Mutating a Nanobody Against an MmcQ/YjbR Family Protein

The surface covered by the binder was a patch of strands and loops, rich in aromatic side chains and edged with charged ones, on an MmcQ/YjbR family DNA-binding protein from Propionibacteriales. All structures and binding outcomes described here were computed, and none was measured.

Target sequence: MSDSAPSTTELIMDLLARVRRICHSLPEVTERGDDTIAFSVHGRGFAVFWPDWFSDPRPSVWCKAPPGVQEELIEADPERFFRPAWHSRFGWIGVRLEPPPAPDDWSELTAMLETAYRLVAPKKLTRQPPPRE

Starting nanobody: QVQLQESGGGLVQAGGSLRLSCTYSGQTFTILDLGWFRQAPGKERETVATIRTRDGSTQYADAVKGRFTISRDNAKDTVYLEMNSLKPEDTAVYYCASVARDSSDIYYRNWGQGTQVTVSS

The predicted pose of the binder on its target:
């Protein structure tokens, strides 16, 4: 069979693996779910990976955002950022992952996931994070 | 976490009808959406129909509009898929799924184990 382009399943698996790597680099993160993977710290959720959504079949990450950031991001780039279902009125932001993010977009998503984590994590985990190196 | 069990699959002739059922159970959660999905051999899993518990609104894949109906019976904790005018292309394993919120205030989707629907020509 052809190996010219990855299947939709292969793309989603690669995207999820990268999101997992980012989230699990943060202290005491746990995950749950089947294909929709929810990330939390001490029972408080901060991000969810969605392989698809009914009205938009593109994979995405939904994460908590600071006050005012949801509107700002959507205004700046509505092709990448959107109001996710259920979470929108609680300040969450949706980030589309198709087309696959460029390296700078991954750096931005990494920072967004770190911020989402810090918004819900216990203060002792966020006051003096361990050195990365 | 939400537990889901499908039933009602089987072999049916093209043009025929079938009703799938999915019972859902579990402790201490709020179900937001319920849906039916399917996966045919060699294909990706696709959405068939969803129903929102808040207001009963439904969505359908284009391929099944006018032929399939999703509905919910809260008294029986059951969601249904009524399938009419079945085509061989509808042959697939049909999965029930829920989107639920648990006590950690996080939303996620859970799957049943699936039920086979085979439509012969």
């Amino acid at each position: 069979m052809s190996d010219s382009a990855p299947s939709t399943t292969e793309l989603i698996m690669d995207l999820l693996a990268r999101v997992r790597r980012i989230c699990h680099s943060l202290p005491e993160v746990t995950e749950r779910g089947d294909d929709t993977i929810a990330f939390s710290v001490h029972g408080r959720g901060f991000a969810v990976f969605w392989p698809d959504w009914f009205s938009d079949p593109r994979p995405s990450v939904w994460c908590k955002a600071p006050p005012g950031v949801q509107e700002e991001l959507i205004e700046a780039d509505p092709e990448r950022f959107f109001r996710p279902a259920w979470h929108s009125r609680f300040g969450w932001i949706g980030v589309r992952l198709e087309p696959p993010p460029a390296p700078d977009d991954w750096s931005e998503l990494t920072a967004m996931l770190e911020t989402a984590y810090r918004l819900v994590a216990p203060k002792k985990l966020t006051r003096q994070p361990p050195p990365r190196e | 976490q939400v537990q889901l069990q499908e039933s009602g699959g089987g072999l049916v002739q093209a043009g025929g009808s079938l009703r799938l059922s999915c019972t859902y159970s579990g402790q201490t959660f709020t179900i937001l959406d319920l849906g039916w999905f399917r996966q045919a051999p060699g294909k990706e899993r696709e959405t068939v129909a969803t129903i929102r518990t808040r207001d009963g609104s439904t969505q359908y894949a284009d391929a099944v509009k006018g032929r399939f109906t999703i509905s919910r019976d809260n008294a029986k904790d059951t969601v249904y898929l009524e399938m009419n005018s079945l085509k061989p292309e509808d042959t697939a394993v049909y999965y029930c799924a829920s989107v639920a919120r648990d006590s950690s205030d996080i939303y996620y989707r859970n799957w049943g184990q699936g039920t086979q629907v085979t439509v012969s020509s």

Residues are numbered sequentially along each chain, not by an antibody scheme. Each mutant was made from the current lead, initially the starting nanobody, and compared with it. All mutations were in the binder.

Mutant 1. Asp33Glu/Val99Ala/Tyr107Phe altered one position in CDR1 and two in CDR3. All three original residues lay against target Trp86, with Val99 also meeting target Trp50 and Tyr107 meeting target His87. With these mutations, predicted binding went down. No reliable complex emerged, and the loss could not be assigned to any one change.

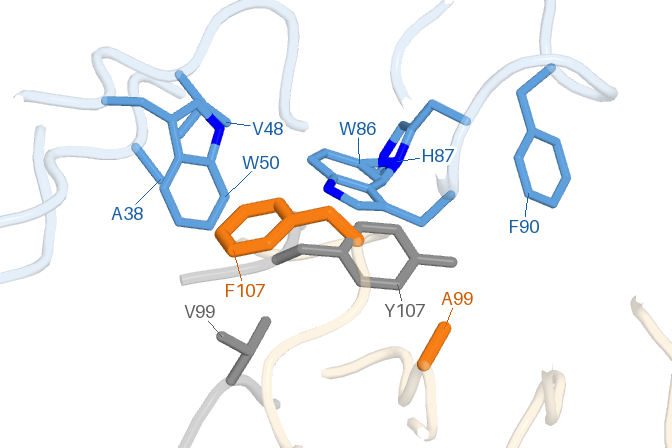
Tyr107Phe and Val99Ala near target Trp50, Trp86 and His87, with old side chains in gray, new ones in orange and target residues in blue. Here and below, any dashes link polar atoms that lie close in one sampled model; some don't hold up in repeat predictions, and the text doesn't count them.

Mutant 2. Arg109Ser replaced a CDR3 arginine that formed salt bridges with target Asp35 and Asp52 and a hydrogen bond with target Thr36. Predicted affinity decreased relative to the current lead. The mutant could not be placed on the target with confidence, probably because serine had neither the charge nor the reach to engage the aspartates.

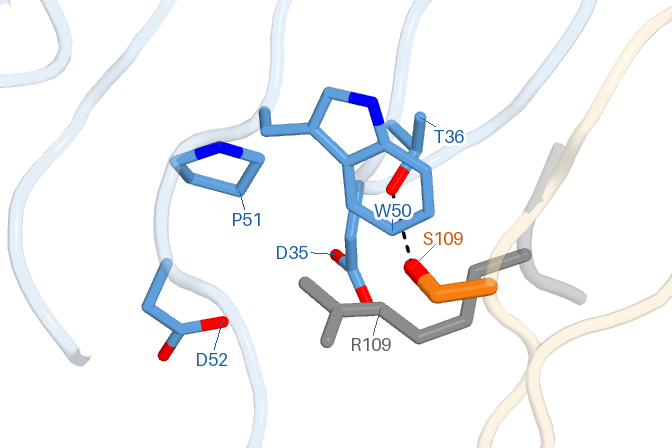
Arg109Ser near target Asp35, Thr36 and Asp52.

Mutant 3. Asp33Asn removed the charge from a CDR1 residue resting on target Trp86 while preserving its size. In its presence, modelled binding appeared diminished, and the binding mode became uncertain. The negative charge may have mattered, although Asp33 had no salt bridge that would explain why.

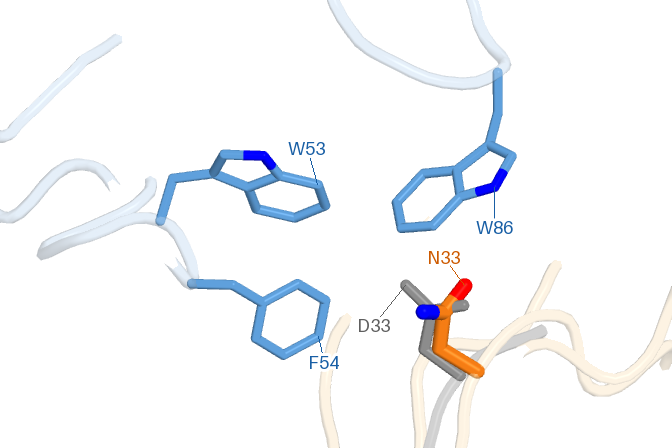
Asp33Asn near target Trp53, Phe54 and Trp86.

Mutant 4. Arg109Asn put a neutral amide in place of the arginine that bridged target Asp35 and Asp52. The current lead was predicted to remain the better binder. No dependable arrangement was found for the mutant, suggesting that a short hydrogen-bonding group could not substitute for a long, positive one.

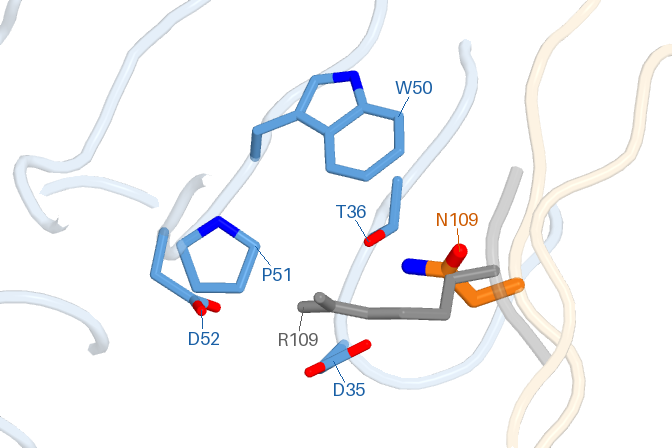
Arg109Asn, overlaid on the earlier design's pose, near target Asp35, Thr36 and Asp52.

Mutant 5. Gln59Arg changed a CDR2 residue that only grazed target Phe54 and Ser55. Computed binding afterwards was about the same. Arg59 found no lasting partner, although binder Arg109 gained a backbone hydrogen bond to target Thr36. The added charge apparently had little to act on, and the mutation was not kept.

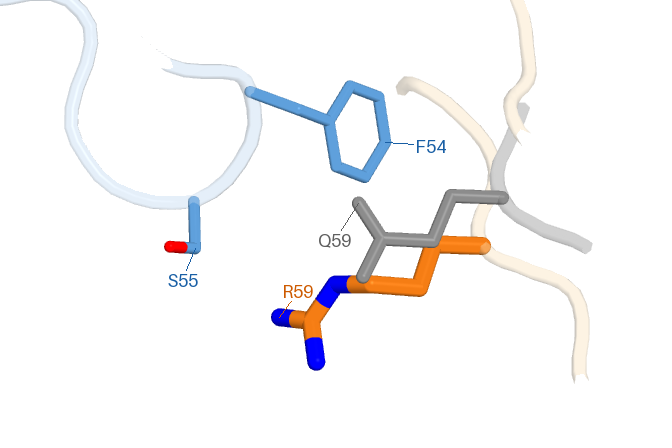
Gln59Arg near target Phe54 and Ser55.

Mutant 6. Arg109Tyr introduced an aromatic ring where the arginine had paired with target Asp35 and Asp52 and lain against target Thr36. Predicted affinity was compromised, and the model gave no trustworthy complex. Since serine, asparagine and the much larger tyrosine had all fared poorly, the likeliest common cause was loss of the positive charge.

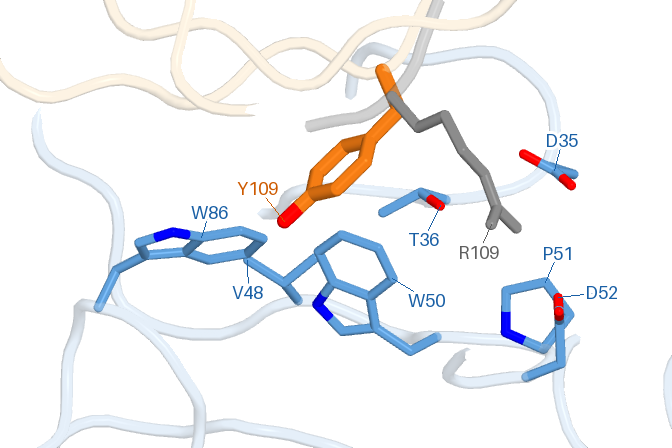
Arg109Tyr, overlaid on the earlier design's pose, near target Asp35, Trp50 and Asp52.

Mutant 7. Gln59Met/Tyr107Asn/Arg109Asn changed the marginal CDR2 glutamine, the tyrosine against target Trp86 and His87, and the arginine between the target aspartates. Predicted binding fell, and no convincing placement was obtained. Arg109Asn had been harmful alone and could account for the result, leaving the effects of the other two mutations unknown.

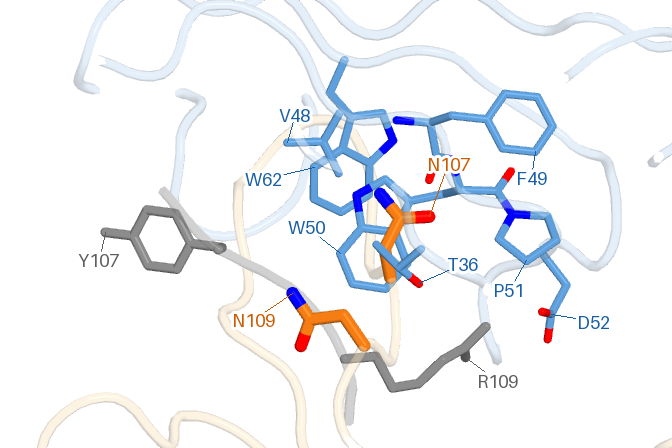
Arg109Asn and Tyr107Asn, overlaid on the earlier design's pose, near target Val48, Trp50, Asp52 and Trp62.

Mutant 8. Ser104Asn enlarged a CDR3 residue in light contact with target Gly43 and Arg44. Predicted affinity roughly matched that of the current lead, which was retained. Asn104 merely brushed target Gly43, so the amide seemed to offer nothing over the hydroxyl.

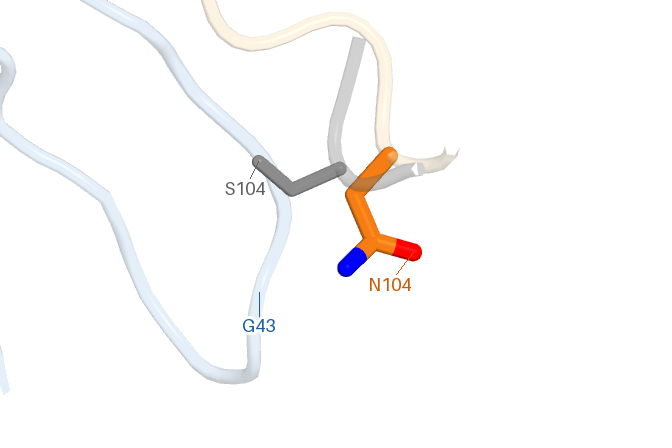
Ser104Asn beside target Gly43.

Mutant 9. Asp33Glu/Arg54Ser/Tyr108Met spanned all three CDRs. Asp33 lay on target Trp86, Arg54 had no persistent target contact, and Tyr108 packed against and hydrogen-bonded to target Arg32. Modelled binding appeared enhanced, and this mutant became the current lead. Glu33 still met target Trp86, and Ser54 made no steady contact. Met108 gave up the hydrogen bond but packed against target Arg32 and Ala38. Elsewhere, binder Ile106 reached target Trp92, and binder Arg109 gained a backbone hydrogen bond to target Thr36. A flexible methionine may have let CDR3 settle better, but no mutation was tested separately.

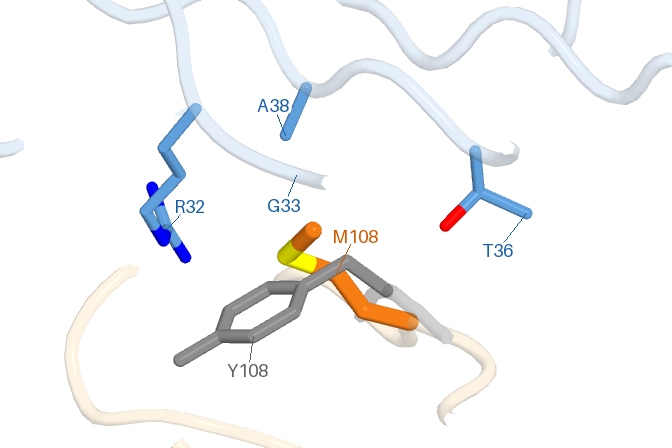
Tyr108Met near target Arg32, Thr36 and Ala38.

Mutant 10. Arg101Thr shortened and neutralized a CDR3 residue with no stable target contact. The mutant was predicted to outperform the current lead and replaced it. Thr101 had no steady partner either, but the contacts around it shifted. Binder Asp105 gained a salt bridge with target Lys64 and packed against both that lysine and target Trp92. Binder Asp102 lost its salt bridge with target Arg32, and binder Ile106 left target Gly45 and Trp92. The benefit was therefore probably indirect, arising from a repositioned loop.

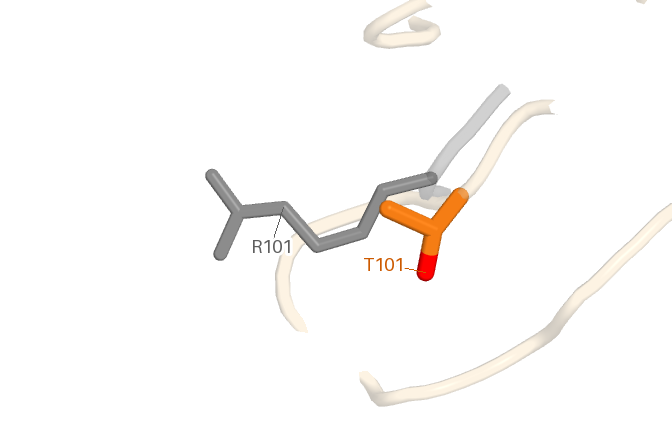
Arg101Thr, with no target residue close enough to be drawn.

Mutant 11. Leu34Phe enlarged a CDR1 residue that scarcely reached target Phe54. Computed binding afterwards was weaker. Phe34 made no lasting target contact. Binder Ser104 lost its hydrogen bonds to the backbone of target Gly43 and Gly45, and binder Asp105 stopped packing against target Lys64, although binder Ile106 regained target Gly45. The ring may have crowded the nanobody's own structure and displaced CDR3.

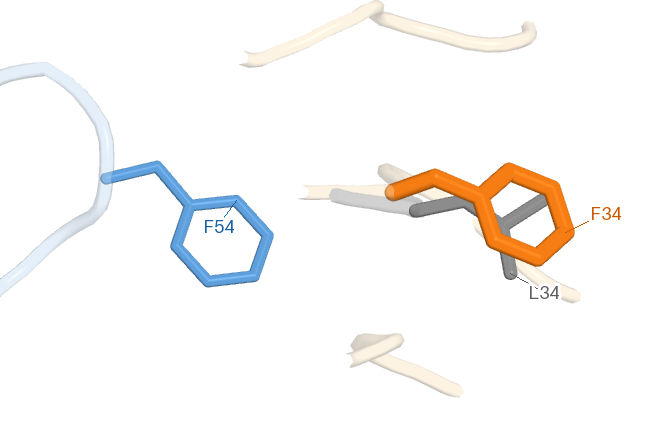
Leu34Phe near target Phe54.

Mutant 12. Ser104Lys replaced a serine that, in the current lead, hydrogen-bonded to the backbone of target Gly43 and made a backbone-to-backbone bond with target Gly45. Predicted affinity was essentially unaltered, and the mutation was not adopted. Lys104 lost the bond to target Gly43 but kept the one to target Gly45. Together with the asparagine result, this suggested that the side chain mattered little here.

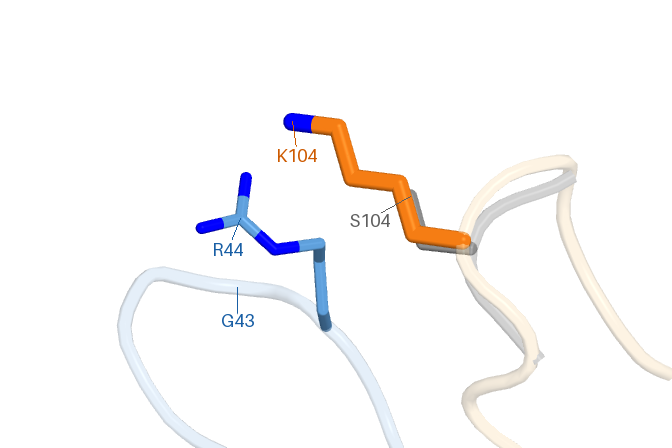
Ser104Lys near target Gly43 and Arg44.

Mutant 13. Gly35Leu/Thr50Ser/Arg109Ser changed three residues around target Phe54. Gly35 in CDR1 skimmed that ring, and Thr50 in CDR2 packed against it. Arg109 lay against it and target Trp50 while pairing with the target aspartates. Predicted binding dropped sharply, and no credible complex formed in the model. Loss of the arginine probably contributed, as before. Leucine may also have filled space needed by target Phe54, but its effect was not isolated.

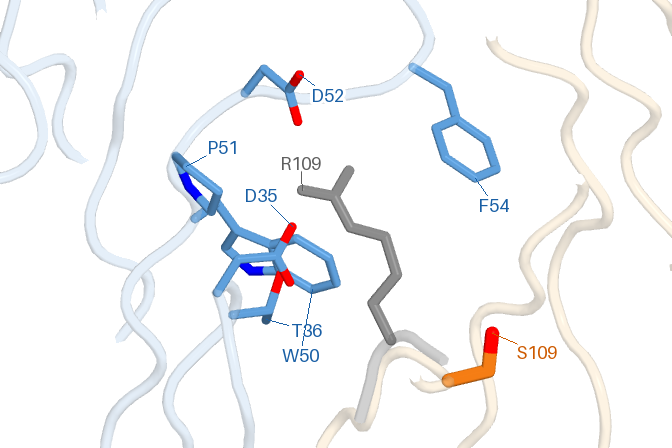
Arg109Ser, overlaid on the earlier design's pose, near target Asp35, Trp50, Asp52 and Phe54.

Mutant 14. Val99Ala trimmed a CDR3 side chain lying against target Trp50, Phe54 and Trp86. Predicted affinity increased, and the mutant became the current lead. Ala99 packed against target Trp50, Trp53 and Phe54. Binder Glu33 gained packing and a hydrogen bond with target Trp53, and binder Thr30 reached target Trp86. The smaller residue probably let the target's rings approach more closely. Val99Ala had also been present in mutant 1, so its effect evidently depended on the rest of the sequence or had been masked there.

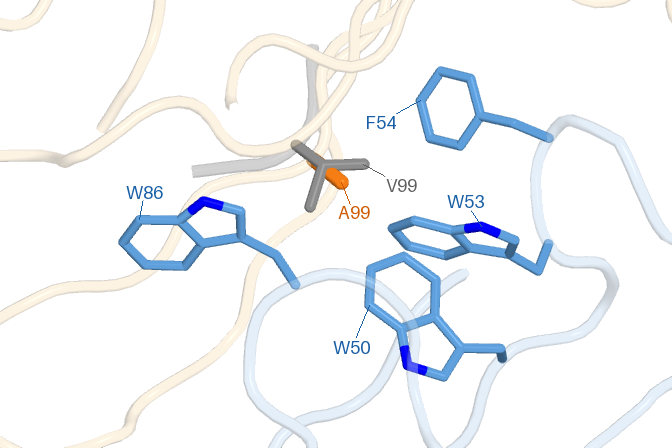
Val99Ala among target Trp50, Trp53, Phe54 and Trp86.

Mutant 15. Tyr107Phe removed the hydroxyl from a ring that now sat against target Val48, Trp62, His87 and Trp92. Modelled binding appeared largely unaffected, and tyrosine was retained. Phe107 kept most of those neighbors, exchanging target His87 for Trp86. In this background, the ring seemed to supply what the hydrophobic site needed, and the hydroxyl was dispensable.

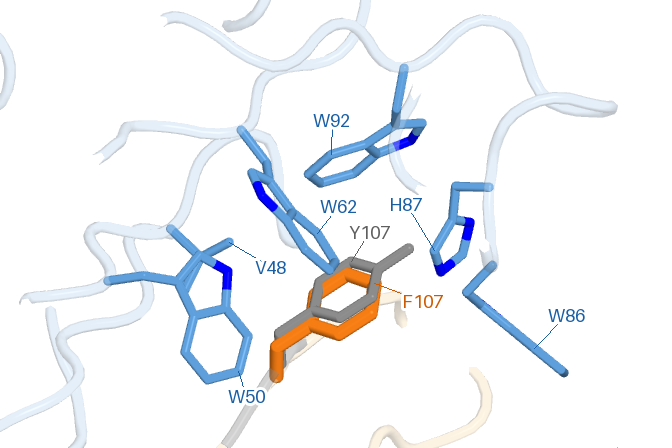
Tyr107Phe among target Val48, Trp62, Trp86, His87 and Trp92.

Mutant 16. Glu33Asp/Thr53Val/Ala99Val restored two starting residues and changed a CDR2 threonine with no regular target contact. Glu33 and Ala99 both lay against target Trp53 and Phe54, and Glu33 also hydrogen-bonded to that tryptophan. The current lead was predicted to be the better binder. Asp33 packed against target Phe54 and Trp86 but lost target Trp53, and binder Thr30 left target Trp86. Val99 added contact with target Trp86, while Val53 made no steady contact. A shorter acid and a bulkier residue at 99 plausibly spoiled the fit, although their shares could not be separated.

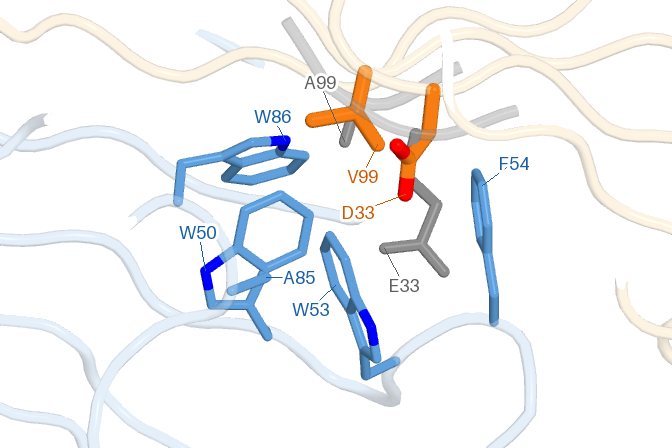
Ala99Val and Glu33Asp near target Trp50, Trp53, Phe54 and Trp86.

Mutant 17. Asp105Thr replaced the CDR3 aspartate that formed a salt bridge with target Lys64 and rested on target Trp92. Computed binding afterwards was much weaker. Thr105 instead hydrogen-bonded to the backbone of target Gly45. Packing was also lost between binder Thr30 and target Trp86, binder Ala99 and target Trp50, and binder Tyr107 and target Trp62. Such widespread losses suggested that the aspartate helped hold the loop, and with it the nanobody, in position.

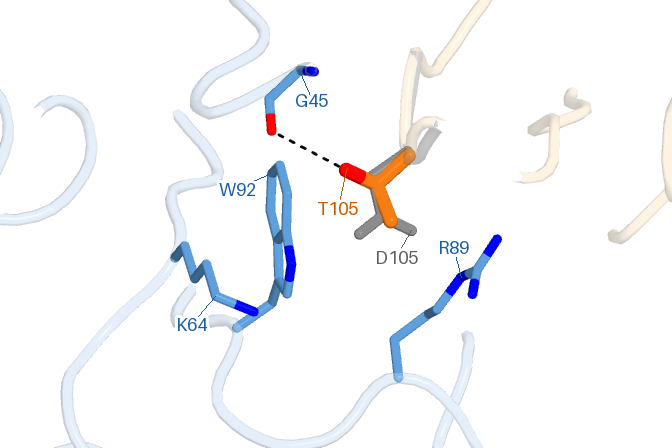
Asp105Thr near target Gly45, Lys64 and Trp92.

Mutant 18. Leu32Phe enlarged a CDR1 residue that lay against target Trp86. Predicted affinity was improved, and the mutant became the current lead. Phe32 kept that contact and extended to target Trp53, Trp62 and Ala85. The broad ring probably filled this aromatic hollow better than leucine, outweighing the loss of the hydrogen bond between binder Glu33 and target Trp53.

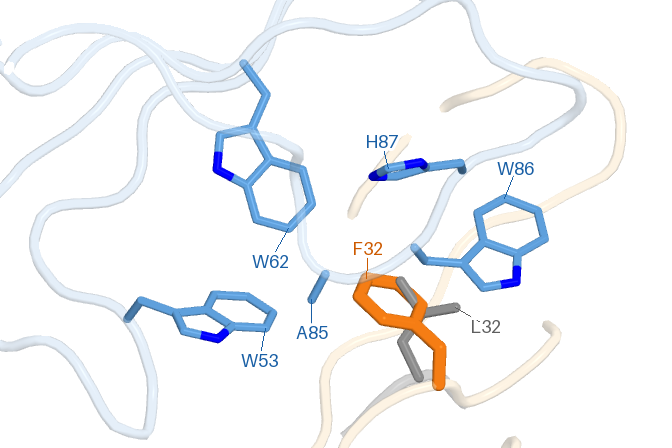
Leu32Phe among target Trp53, Trp62, Ala85 and Trp86.

Mutant 18 was the best design overall, carrying Leu32Phe/Asp33Glu/Arg54Ser/Val99Ala/Arg101Thr/Tyr108Met. Its interface was modelled with confidence, and its predicted binding was far better than that of the starting nanobody.

Final sequence: QVQLQESGGGLVQAGGSLRLSCTYSGQTFTIFELGWFRQAPGKERETVATIRTSDGSTQYADAVKGRFTISRDNAKDTVYLEMNSLKPEDTAVYYCASAATDSSDIYMRNWGQGTQVTVSS

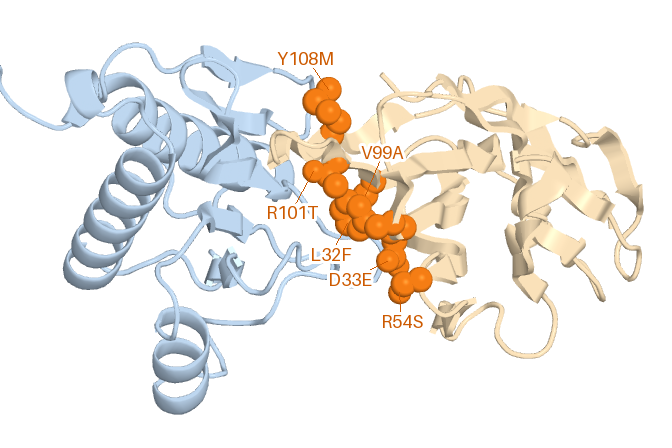
The whole final complex, with the target in pale blue, the binder in pale orange and side chains that differ from the start as orange spheres.

The predictions favored a binder that fitted closely around the target's aromatic residues. They preferred phenylalanine at binder position 32, against target Trp53, Trp62 and Trp86, and a small alanine at 99, against target Trp50, Trp53 and Phe54. Either tyrosine or phenylalanine served at 107. Target Phe54 was further enclosed by binder Glu33, Phe37, Thr47, Thr50 and Ala97. Threonine was preferred to arginine at binder position 101 and eventually packed against target Trp86. Glu33, Ser54 and Met108 entered the binder together, so their individual value remained uncertain.

Around this core, the predictions favored specific charges. Binder Arg109 paired with target Asp35 and Asp52, and binder framework residues Arg45 and Trp111 also engaged target Asp35. Aspartate was strongly preferred to threonine at binder position 105, beside target Trp92, although its salt bridge with target Lys64 was not seen in the final model. Binder positions 59 and 104 tolerated the single substitutions tried. The changes to avoid, on these predictions, were a neutral residue at 109, threonine at 105, asparagine at 33, and added bulk at 34 or 99.